The target was a polyketide cyclase / dehydrase and lipid transport protein from Geodermatophilus amargosae, possibly a single domain of it. The binder was a minibinder of 92 residues. Structures and outcomes alike were computed, with a model scoring the predicted interfaces; nothing was measured.

Target sequence: MVDAPVDDVWRVLGDFGAMPTCLTAVVDCRLEGGAVGRGPVGAVRAITVRSGAVVRERLLGHDEVRRSVRYEIVGANRFPVRSYRVQAGAWAVTSTGQTFVRLAVDFDADAADEPVAAEMITANYDVLLRDLAAHVTGTPARP

Starting design: GEIVRVRAISIIHMNPDGELYPIDIIRPIPPGEDEDEEDEDDPFALPDRPDLTLEDVEEYFRRIEEAEEEAEREPPPGYPPLRIRRRRFRRR

Co-folded model of the target and the binder:
Amino acid sequence: MVDAPVDDVWRVLGDFGAMPTCLTAVVDCRLEGGAVGRGPVGAVRAITVRSGAVVRERLLGHDEVRRSVRYEIVGANRFPVRSYRVQAGAWAVTSTGQTFVRLAVDFDADAADEPVAAEMITANYDVLLRDLAAHVTGTPARP
Amino acid sequence: GEIVRVRAISIIHMNPDGELYPIDIIRPIPPGEDEDEEDEDDPFALPDRPDLTLEDVEEYFRRIEEAEEEAEREPPPGYPPLRIRRRRFRRR
Repeated sequence: MVDAPVDDVWRVLGDFGAMPTCLTAVVDCRLEGGAVGRGPVGAVRAITVRSGAVVRERLLGHDEVRRSVRYEIVGANRFPVRSYRVQAGAWAVTSTGQTFVRLAVDFDADAADEPVAAEMITANYDVLLRDLAAHVTGTPARP
Repeated sequence: GEIVRVRAISIIHMNPDGELYPIDIIRPIPPGEDEDEEDEDDPFALPDRPDLTLEDVEEYFRRIEEAEEEAEREPPPGYPPLRIRRRRFRRR
């Protein structure tokens, strides 16, 4: 659980076209093809990560009532997987004013690659969740 | 080679001393089992509503603890094991 209002957390997770640089892995994020704001379903965001690589993700679904966003990587994938789809969600914990955050990644991989893929993917999202929590609670992330 | 389908779930938890750490749940998804990724049979799904009670959150963490205990069991043939991972990030 994160000690922040759900709207603050959802503003980070749900704004598909504007992934903030408070996430230490992200150097730049923009929508392709002139789309603005969150973009329609099917929009692709290009995320430049710290290594200089560009990760392209297609929006599959956005639910403002449930505070859920779904997307997939298209094109080149930095993980040893054949497919990669994410669902990110935020739930209000009404009695405390806190937020429950859940990221679910579904991937297909060759069985021999699965342990490394799972390690790389979870390490990536562990850092993202640390940075998100630090950002929305006003706690500076440590370099 | 053989293809496996996996769901890796990351959540974040604050321990009693206020440090933040994510918890990762890595589980297999058997082939052909489910076209709906939000199947109610997922033991790590959340209720289909935008809000949770504290009891909902406590139940979710209880399911994680039970899964850690079950992870000592041998998985079905051909499936990767259920795994629970915890990482701690320290304040500076």

In the predicted complex, the binder's first strand ran along a target strand. Backbone H-bonds tied binder E2, V4, V6, A8 and S10 to target A111, A109, F107, V105 and L103. Binder I3, I9 and I11 packed along the same strand and its neighbor. The second strand laid L20, P22, D24 and I26 against a target helix, at A133, D126, T122 and A118. A long loop placed L46 and L52 on target W91 and F100, while D42 and D48 formed salt bridges with R102 and R66. Binder R83, R85 and R87 paired with the acids E114, E119 and D126.

Each trial below altered the best design so far. Changes were carried forward only when the new design ranked better; otherwise the next trial began again from the same best.

## Trial 1: D51L and F89Y

Both positions lay in binder loops. D51 packed on target T94, and F89 packed on D126, V127 and R130 of the target helix.

The variant ranked level with the starting design, which remained the best. L51 still packed on T94. Y89 kept D126 and R130 and added an H-bond to the backbone of each, but lost V127. The new polar contacts probably did little more than offset what was lost.

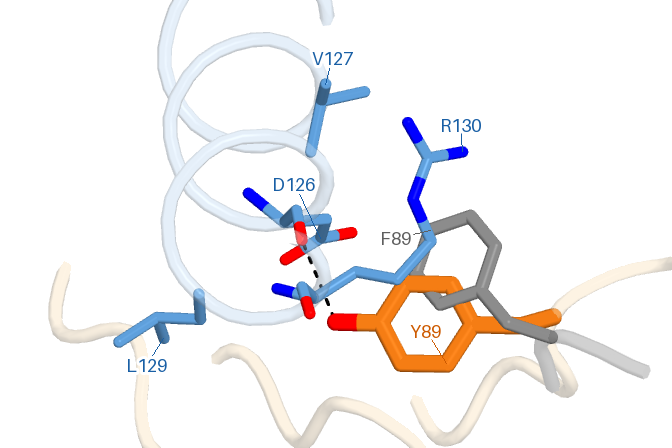
Close-up of F89Y, with the old side chain in gray, the new one in orange and target residues D126, V127, L129 and R130 in blue. Throughout, dashed lines are the polar contacts of just the one model drawn; some don't hold up in repeat predictions, and the text doesn't count them.

## Trial 2: F89H and R90N

F89 was changed again, this time with its neighbor R90, whose backbone H-bonded to target R142.

The predicted ranking was again level, and the best design so far stood. Neither H89 nor N90 held a steady target contact. Losing these contacts at so little predicted cost suggests that this end of the binder contributed little.

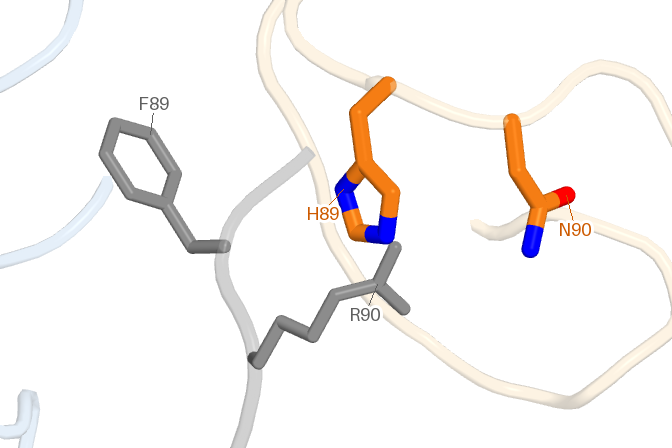
Close-up of F89H and R90N, the old binder laid onto the new pose, with no target residue close enough to be drawn.

## Trial 3: H13L and D36G

H13, near the end of strand 1, only grazed target M1. D36, in a loop, had no steady target contact.

This variant scored above the starting design and became the best design so far, so both changes were carried forward. L13 packed on Q98 and F100, and the backbone of neighboring I12 now paired with V101 instead of M1. G36 touched nothing. Although the two changes were not separated, the new contacts lay around L13, where a nonpolar side chain plausibly suits F100 better than histidine does.

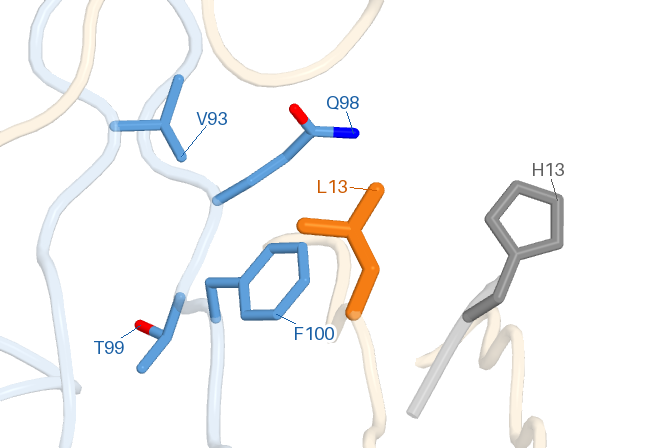
Close-up of H13L, the old binder laid onto the new pose, with target residues V93, Q98, T99 and F100.

## Trial 4: E38K and R92E

Neither E38, in a loop, nor R92, at the C-terminal end, had a steady target contact in the best design so far.

Reversing both charges left the predicted ranking about the same, and neither change was kept. K38 and E92 also lacked steady contacts, which fits the flat result.

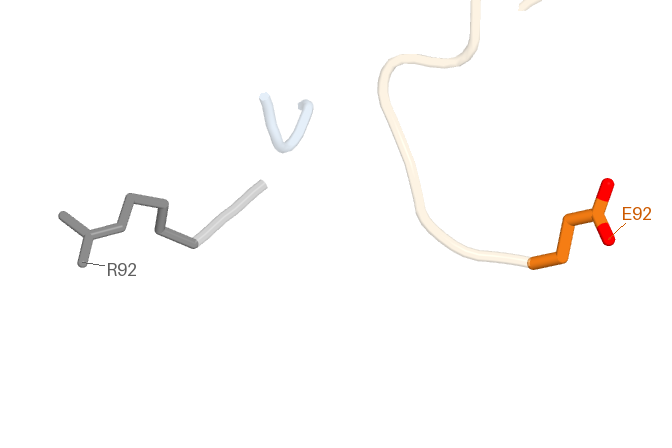
Close-up of R92E, the old binder laid onto the new pose, with no target residue close enough to be drawn.

## Trial 5: Y60V and R92Y

Y60, on the binder's helix, packed on target F100. R92 was still free of steady contacts.

No real difference in rank followed, and the best design so far was unchanged. V60 still packed on F100, while Y92 came only loosely near R130 and A134. The smaller nonpolar side chain was apparently enough at position 60.

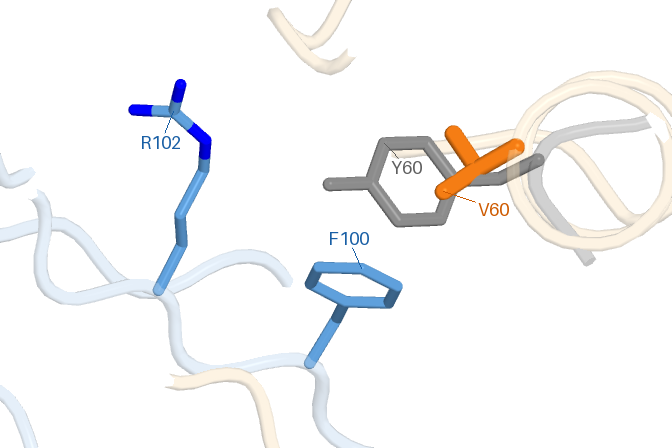
Close-up of Y60V, with target residues F100 and R102.

## Trial 6: P16E and R92E

P16, in the loop after strand 1, packed on target G97 and Q98. R92E was tried a second time.

The pair ranked about even with the best design so far and was not carried forward. E16 lost both of its predecessor's contacts, and E92 made none. Nearby, M14 gained packing on V101 and L132, which may have made up for the loss.

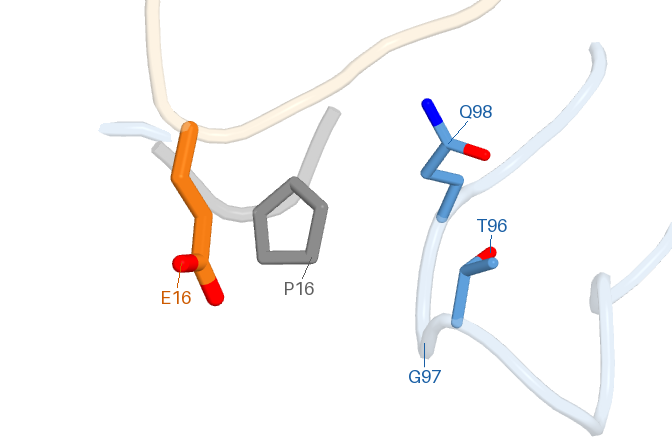
Close-up of P16E, with target residues T96, G97 and Q98.

## Trial 7: E38N and L46N

E38 had no steady contact. L46 packed on target W91, F100 and R102.

The variant scored below the best design so far, and both changes were dropped. N46 kept none of the three contacts and came only loosely near R66; N38 touched nothing. The likelier cause is L46N, which put a polar side chain where a nonpolar one had covered two aromatic rings.

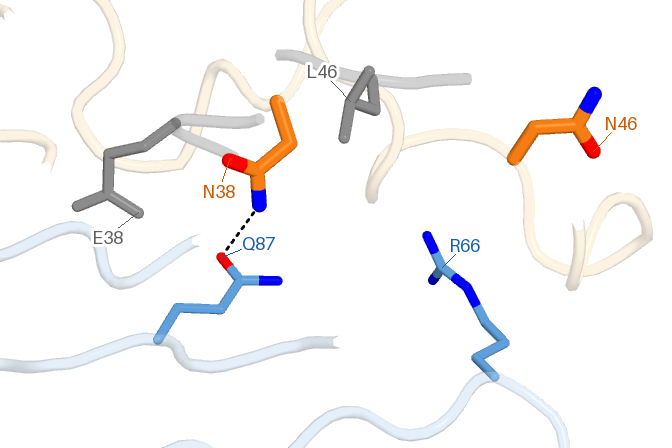
Close-up of L46N and E38N, the old binder laid onto the new pose, with target residues R66 and Q87.

## Trial 8: R5K and A8I

Both residues sat on strand 1. R5 packed on target D108 and formed a salt bridge with it, while A8 met V105 through its backbone alone.

The result was a predicted tie, so the best design so far stayed in place. I8 kept the backbone pairing and packed on F107, A118, I121 and T122. K5 still packed on D108 but lost the salt bridge. Gain and loss may have canceled, though the trial could not show this.

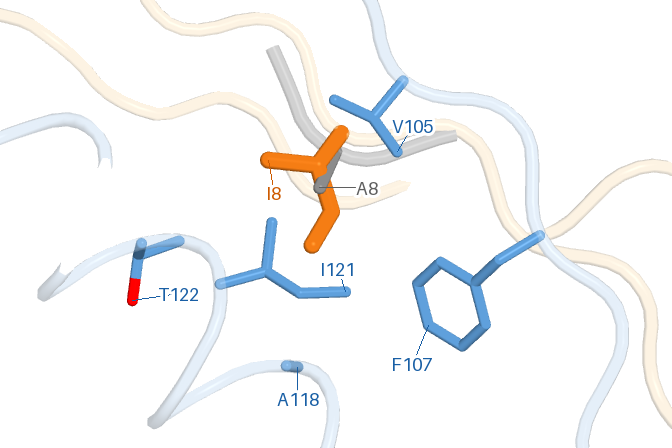
Close-up of A8I, with target residues V105, F107, A118, I121 and T122.

## Trial 9: I11K and I26W

I11, on strand 1, packed on target F100 and R102. I26, on strand 2, packed on A118 and T122.

The variant ranked far worse, and neither change survived. By contact alone the drop is hard to explain: K11 kept both neighbors, and W26 kept its packing and added H-bonds to T122 and the backbone of A118. One plausible factor is the positive charge of K11 beside R102, but the bulk of W26 cannot be excluded.

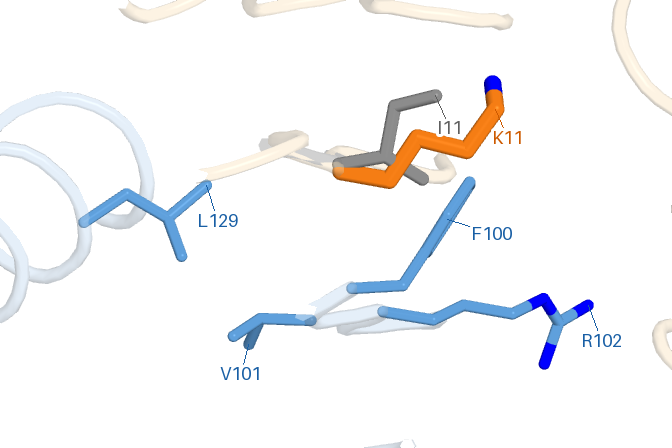
Close-up of I11K, with target residues F100, V101, R102 and L129.

## Trial 10: L52Y and F89M

L52 packed on target W91, V93 and F100, and its backbone paired with A92 and T94. F89 packed on D126, L129 and R130.

This design ranked worse than the best so far, which was retained. Y52 kept W91 and F100 and gained an H-bond to W91, but lost V93. M89 kept only R130. The lost nonpolar packing may have mattered, though the two positions cannot be told apart.

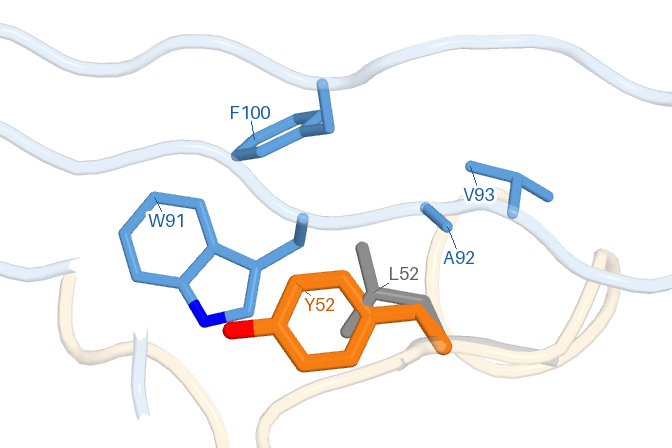
Close-up of L52Y, with target residues W91, A92, V93 and F100.

## Trial 11: M14G and D51P

M14, near the end of strand 1, packed on target T99 and A133 and paired with T99 through its backbone. D51 packed on T94 and formed a salt bridge with R67.

The predicted score fell below that of the best design so far, and both changes were discarded. G14 has no side chain to pack, and its backbone paired with M1 instead of T99. P51 kept T94 and gained A92 but could not replace the charge pair. Either loss could have contributed.

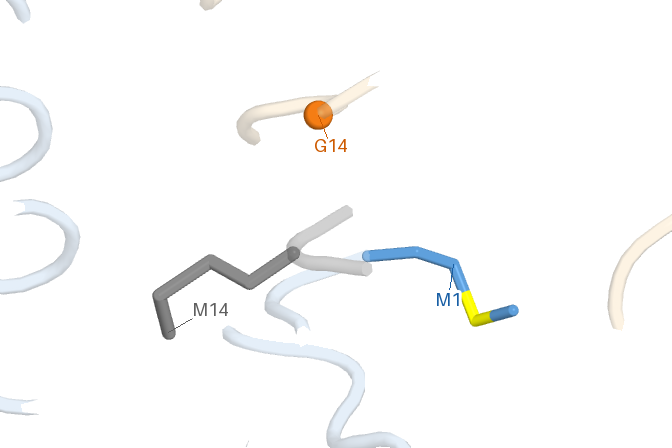
Close-up of M14G, the old binder laid onto the new pose, with target residue M1.

## Trial 12: V4Y and S10N

V4 packed on target A111 and E114 and paired with A109 through its backbone. S10 met L103 through its backbone only.

The pair ranked better than the best design so far and replaced it, so V4Y and S10N joined H13L and D36G. Y4 kept the contacts of V4. N10 kept its pairing and added packing on Y125, an H-bond to D126 and another to the backbone of T122. These new polar contacts suggest that S10N helped, but Y4 may have played a part.

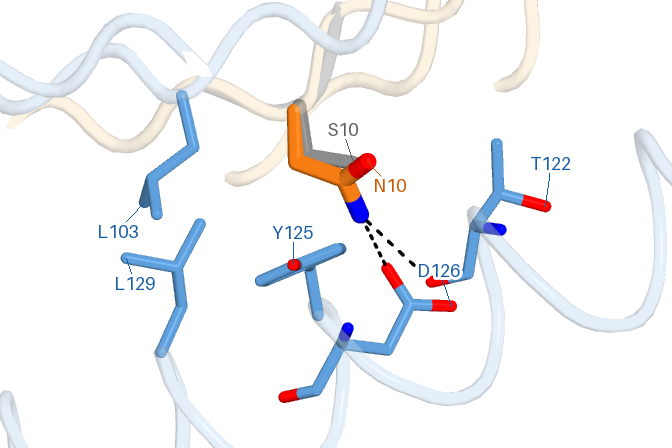
Close-up of S10N, with target residues L103, T122, Y125, D126 and L129.

## Trial 13: N15S and P22M

N15, at the end of strand 1, H-bonded to target Q98. P22, on strand 2, had no steady contact.

Rank barely moved, and the best design so far was kept. S15 preserved the H-bond to Q98, and M22 packed on D126, L129 and R130. The added packing brought no visible predicted gain, and the contacts do not say why.

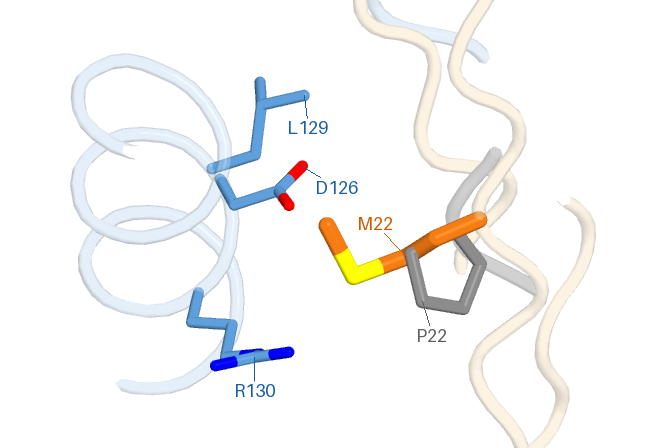
Close-up of P22M, with target residues D126, L129 and R130.

## Trial 14: M14L and D42S

M14 still packed on target T99 and A133 and paired with T99. D42, in the long loop, formed a salt bridge with R102.

The variant came out even with the best design so far, and nothing was carried forward. L14 kept the backbone pairing and packed on A133 and T137. S42 lost R102, but binder E38 formed a salt bridge with it instead. One nonpolar side chain probably stood in for another at position 14.

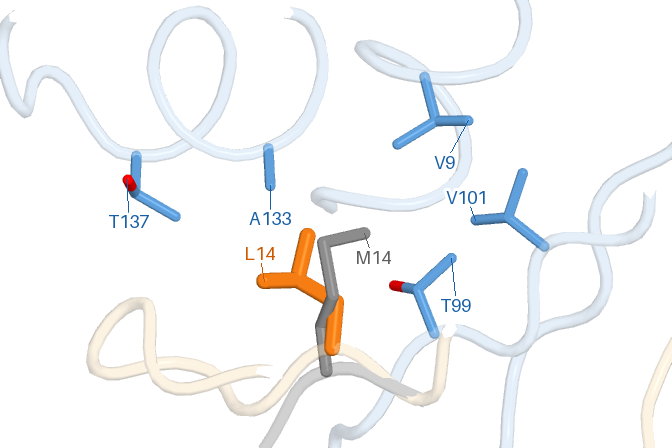
Close-up of M14L, with target residues V9, T99, V101, A133 and T137.

## Trial 15: I26T and R85V

I26 packed on target A118 and T122. R85, on strand 3, formed a salt bridge with E119.

The predicted ranking held steady, and so did the best design so far. T26 made only loose contact with E114, A118 and T122, and V85 made none. Neither original contact therefore appears essential by itself.

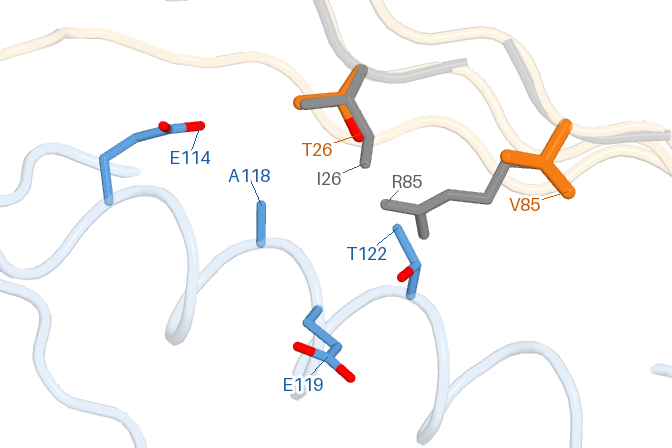
Close-up of I26T and R85V, with target residues E114, A118, E119 and T122.

## Trial 16: M14T and L54F

M14 was changed once more, together with L54, a helix residue that packed on target T96.

The variant ranked below the best design so far and was set aside. T14 kept the backbone pairing and added a side-chain H-bond to the backbone of T99, but lost its packing on T99 and A133. F54 still packed on T96. The smaller, more polar side chain at position 14 is a likely contributor, though L54F was not tested alone.

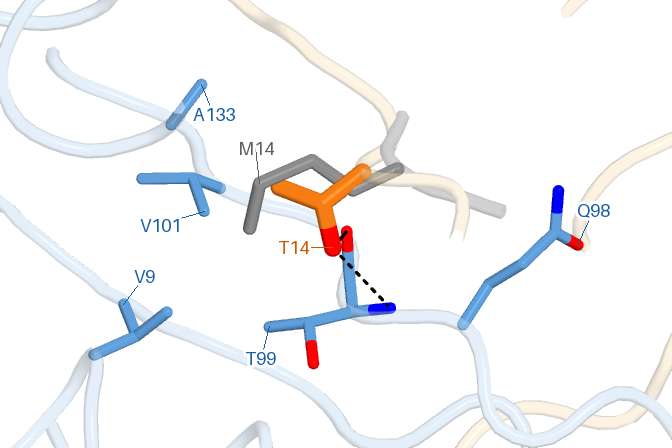
Close-up of M14T, with target residues V9, Q98, T99, V101 and A133.

## Trial 17: P47I and R87K

P47, in the long loop, came only loosely near target W91. R87 formed a salt bridge with D126.

The design scored far below the best so far, which was left unaltered. Yet I47 packed on W91 and F100, and K87 kept the salt bridge. Elsewhere, I3 lost A109 and D110. These contacts do not account for so large a predicted drop.

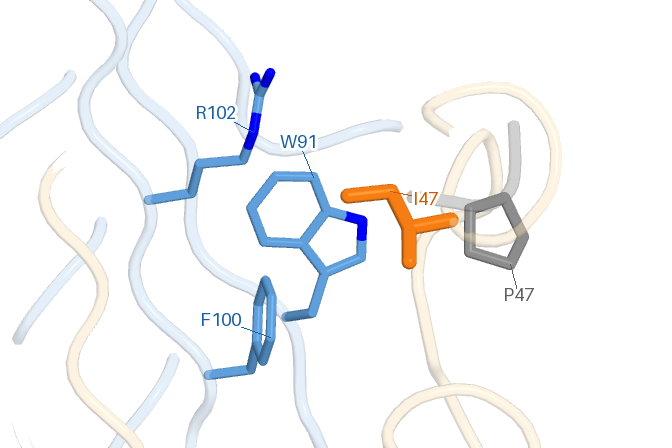
Close-up of P47I, with target residues W91, F100 and R102.

## Trial 18: L13Y and R87K

L13 packed on target Q98 and F100. R87K was repeated, again at the salt bridge with D126.

The variant ranked worse, and the best design so far remained. Y13 lost both contacts and only grazed M1, while the backbone of I12 moved from V101 back to M1. K87 kept its salt bridge. The lost packing at position 13 probably counted, but R87K cannot be cleared.

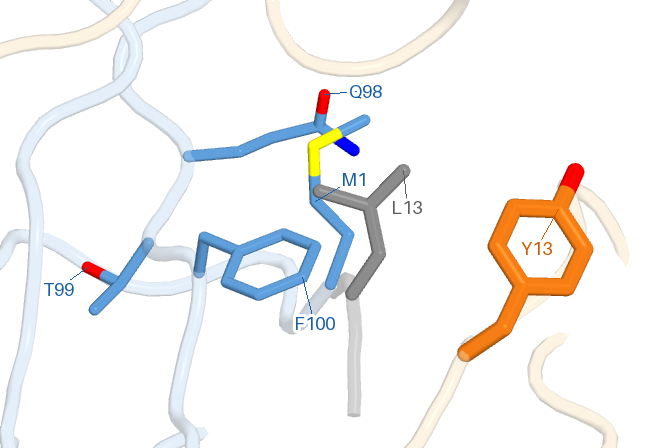
Close-up of L13Y, with target residues M1, Q98, T99 and F100.

## Trial 19: N10V and E35R

N10 packed on target Y125 and H-bonded to D126 and the backbone of T122. E35, in a loop, formed a salt bridge with R85.

The predicted score dropped below that of the best design so far, and neither change was adopted. V10 packed on T122, Y125, D126 and L129 but lost both side-chain H-bonds. R35 exchanged R85 for salt bridges with D106 and D108. Valine cannot replace asparagine's polar contacts, a likely but unisolated reason.

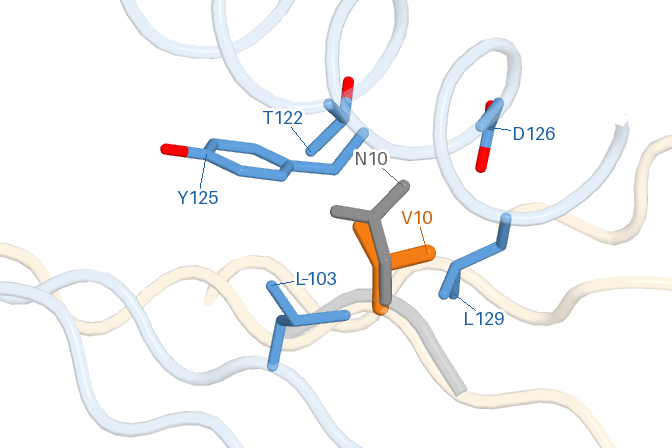
Close-up of N10V, with target residues L103, T122, Y125, D126 and L129.

## The overall best design

The overall best was the design from trial 12, carrying H13L, D36G, V4Y and S10N. It ranked far better than the starting design, and its predicted interface was confident.

Final design: GEIYRVRAINIILMNPDGELYPIDIIRPIPPGEDEGEEDEDDPFALPDRPDLTLEDVEEYFRRIEEAEEEAEREPPPGYPPLRIRRRRFRRR

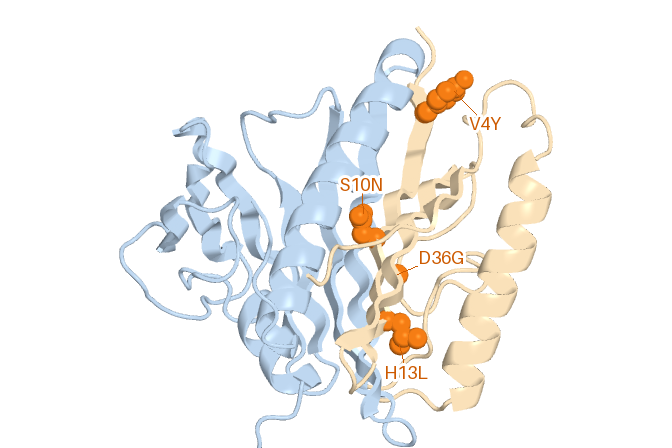
The whole final complex, with the target in pale blue, the binder in pale orange and the side chains that differ from the start as orange spheres.

## What this target favors

The predictions favor a binder strand paired along target residues 99 to 111, with side chains chosen position by position. At 13, leucine packed on F100, whereas histidine and tyrosine only grazed M1. At 14, methionine and leucine ranked level, while the variants with glycine or threonine ranked worse, each alongside another change. At 10, asparagine suited the polar patch of T122, Y125 and D126 better than serine or valine appeared to, though never in isolation.

In the long loop, the nonpolar side chains of L46 and L52 covered W91 and F100. A polar residue at 46 is best avoided, and tyrosine at 52 came with a worse rank. Lysine at 11 and tryptophan at 26 are a risky pair, with the blame unassigned. Binder acids suit R66, R67 and R102, and binder arginines suit E114, E119 and D126, but losing one such pair was sometimes tolerated.

Positions 38, 90 and 92 had little predicted influence, and added contacts at 8 or 22 brought no gain. Packing more surface was therefore no guarantee of a better rank; matching polarity and charge to the target residues nearby was the more consistent guide.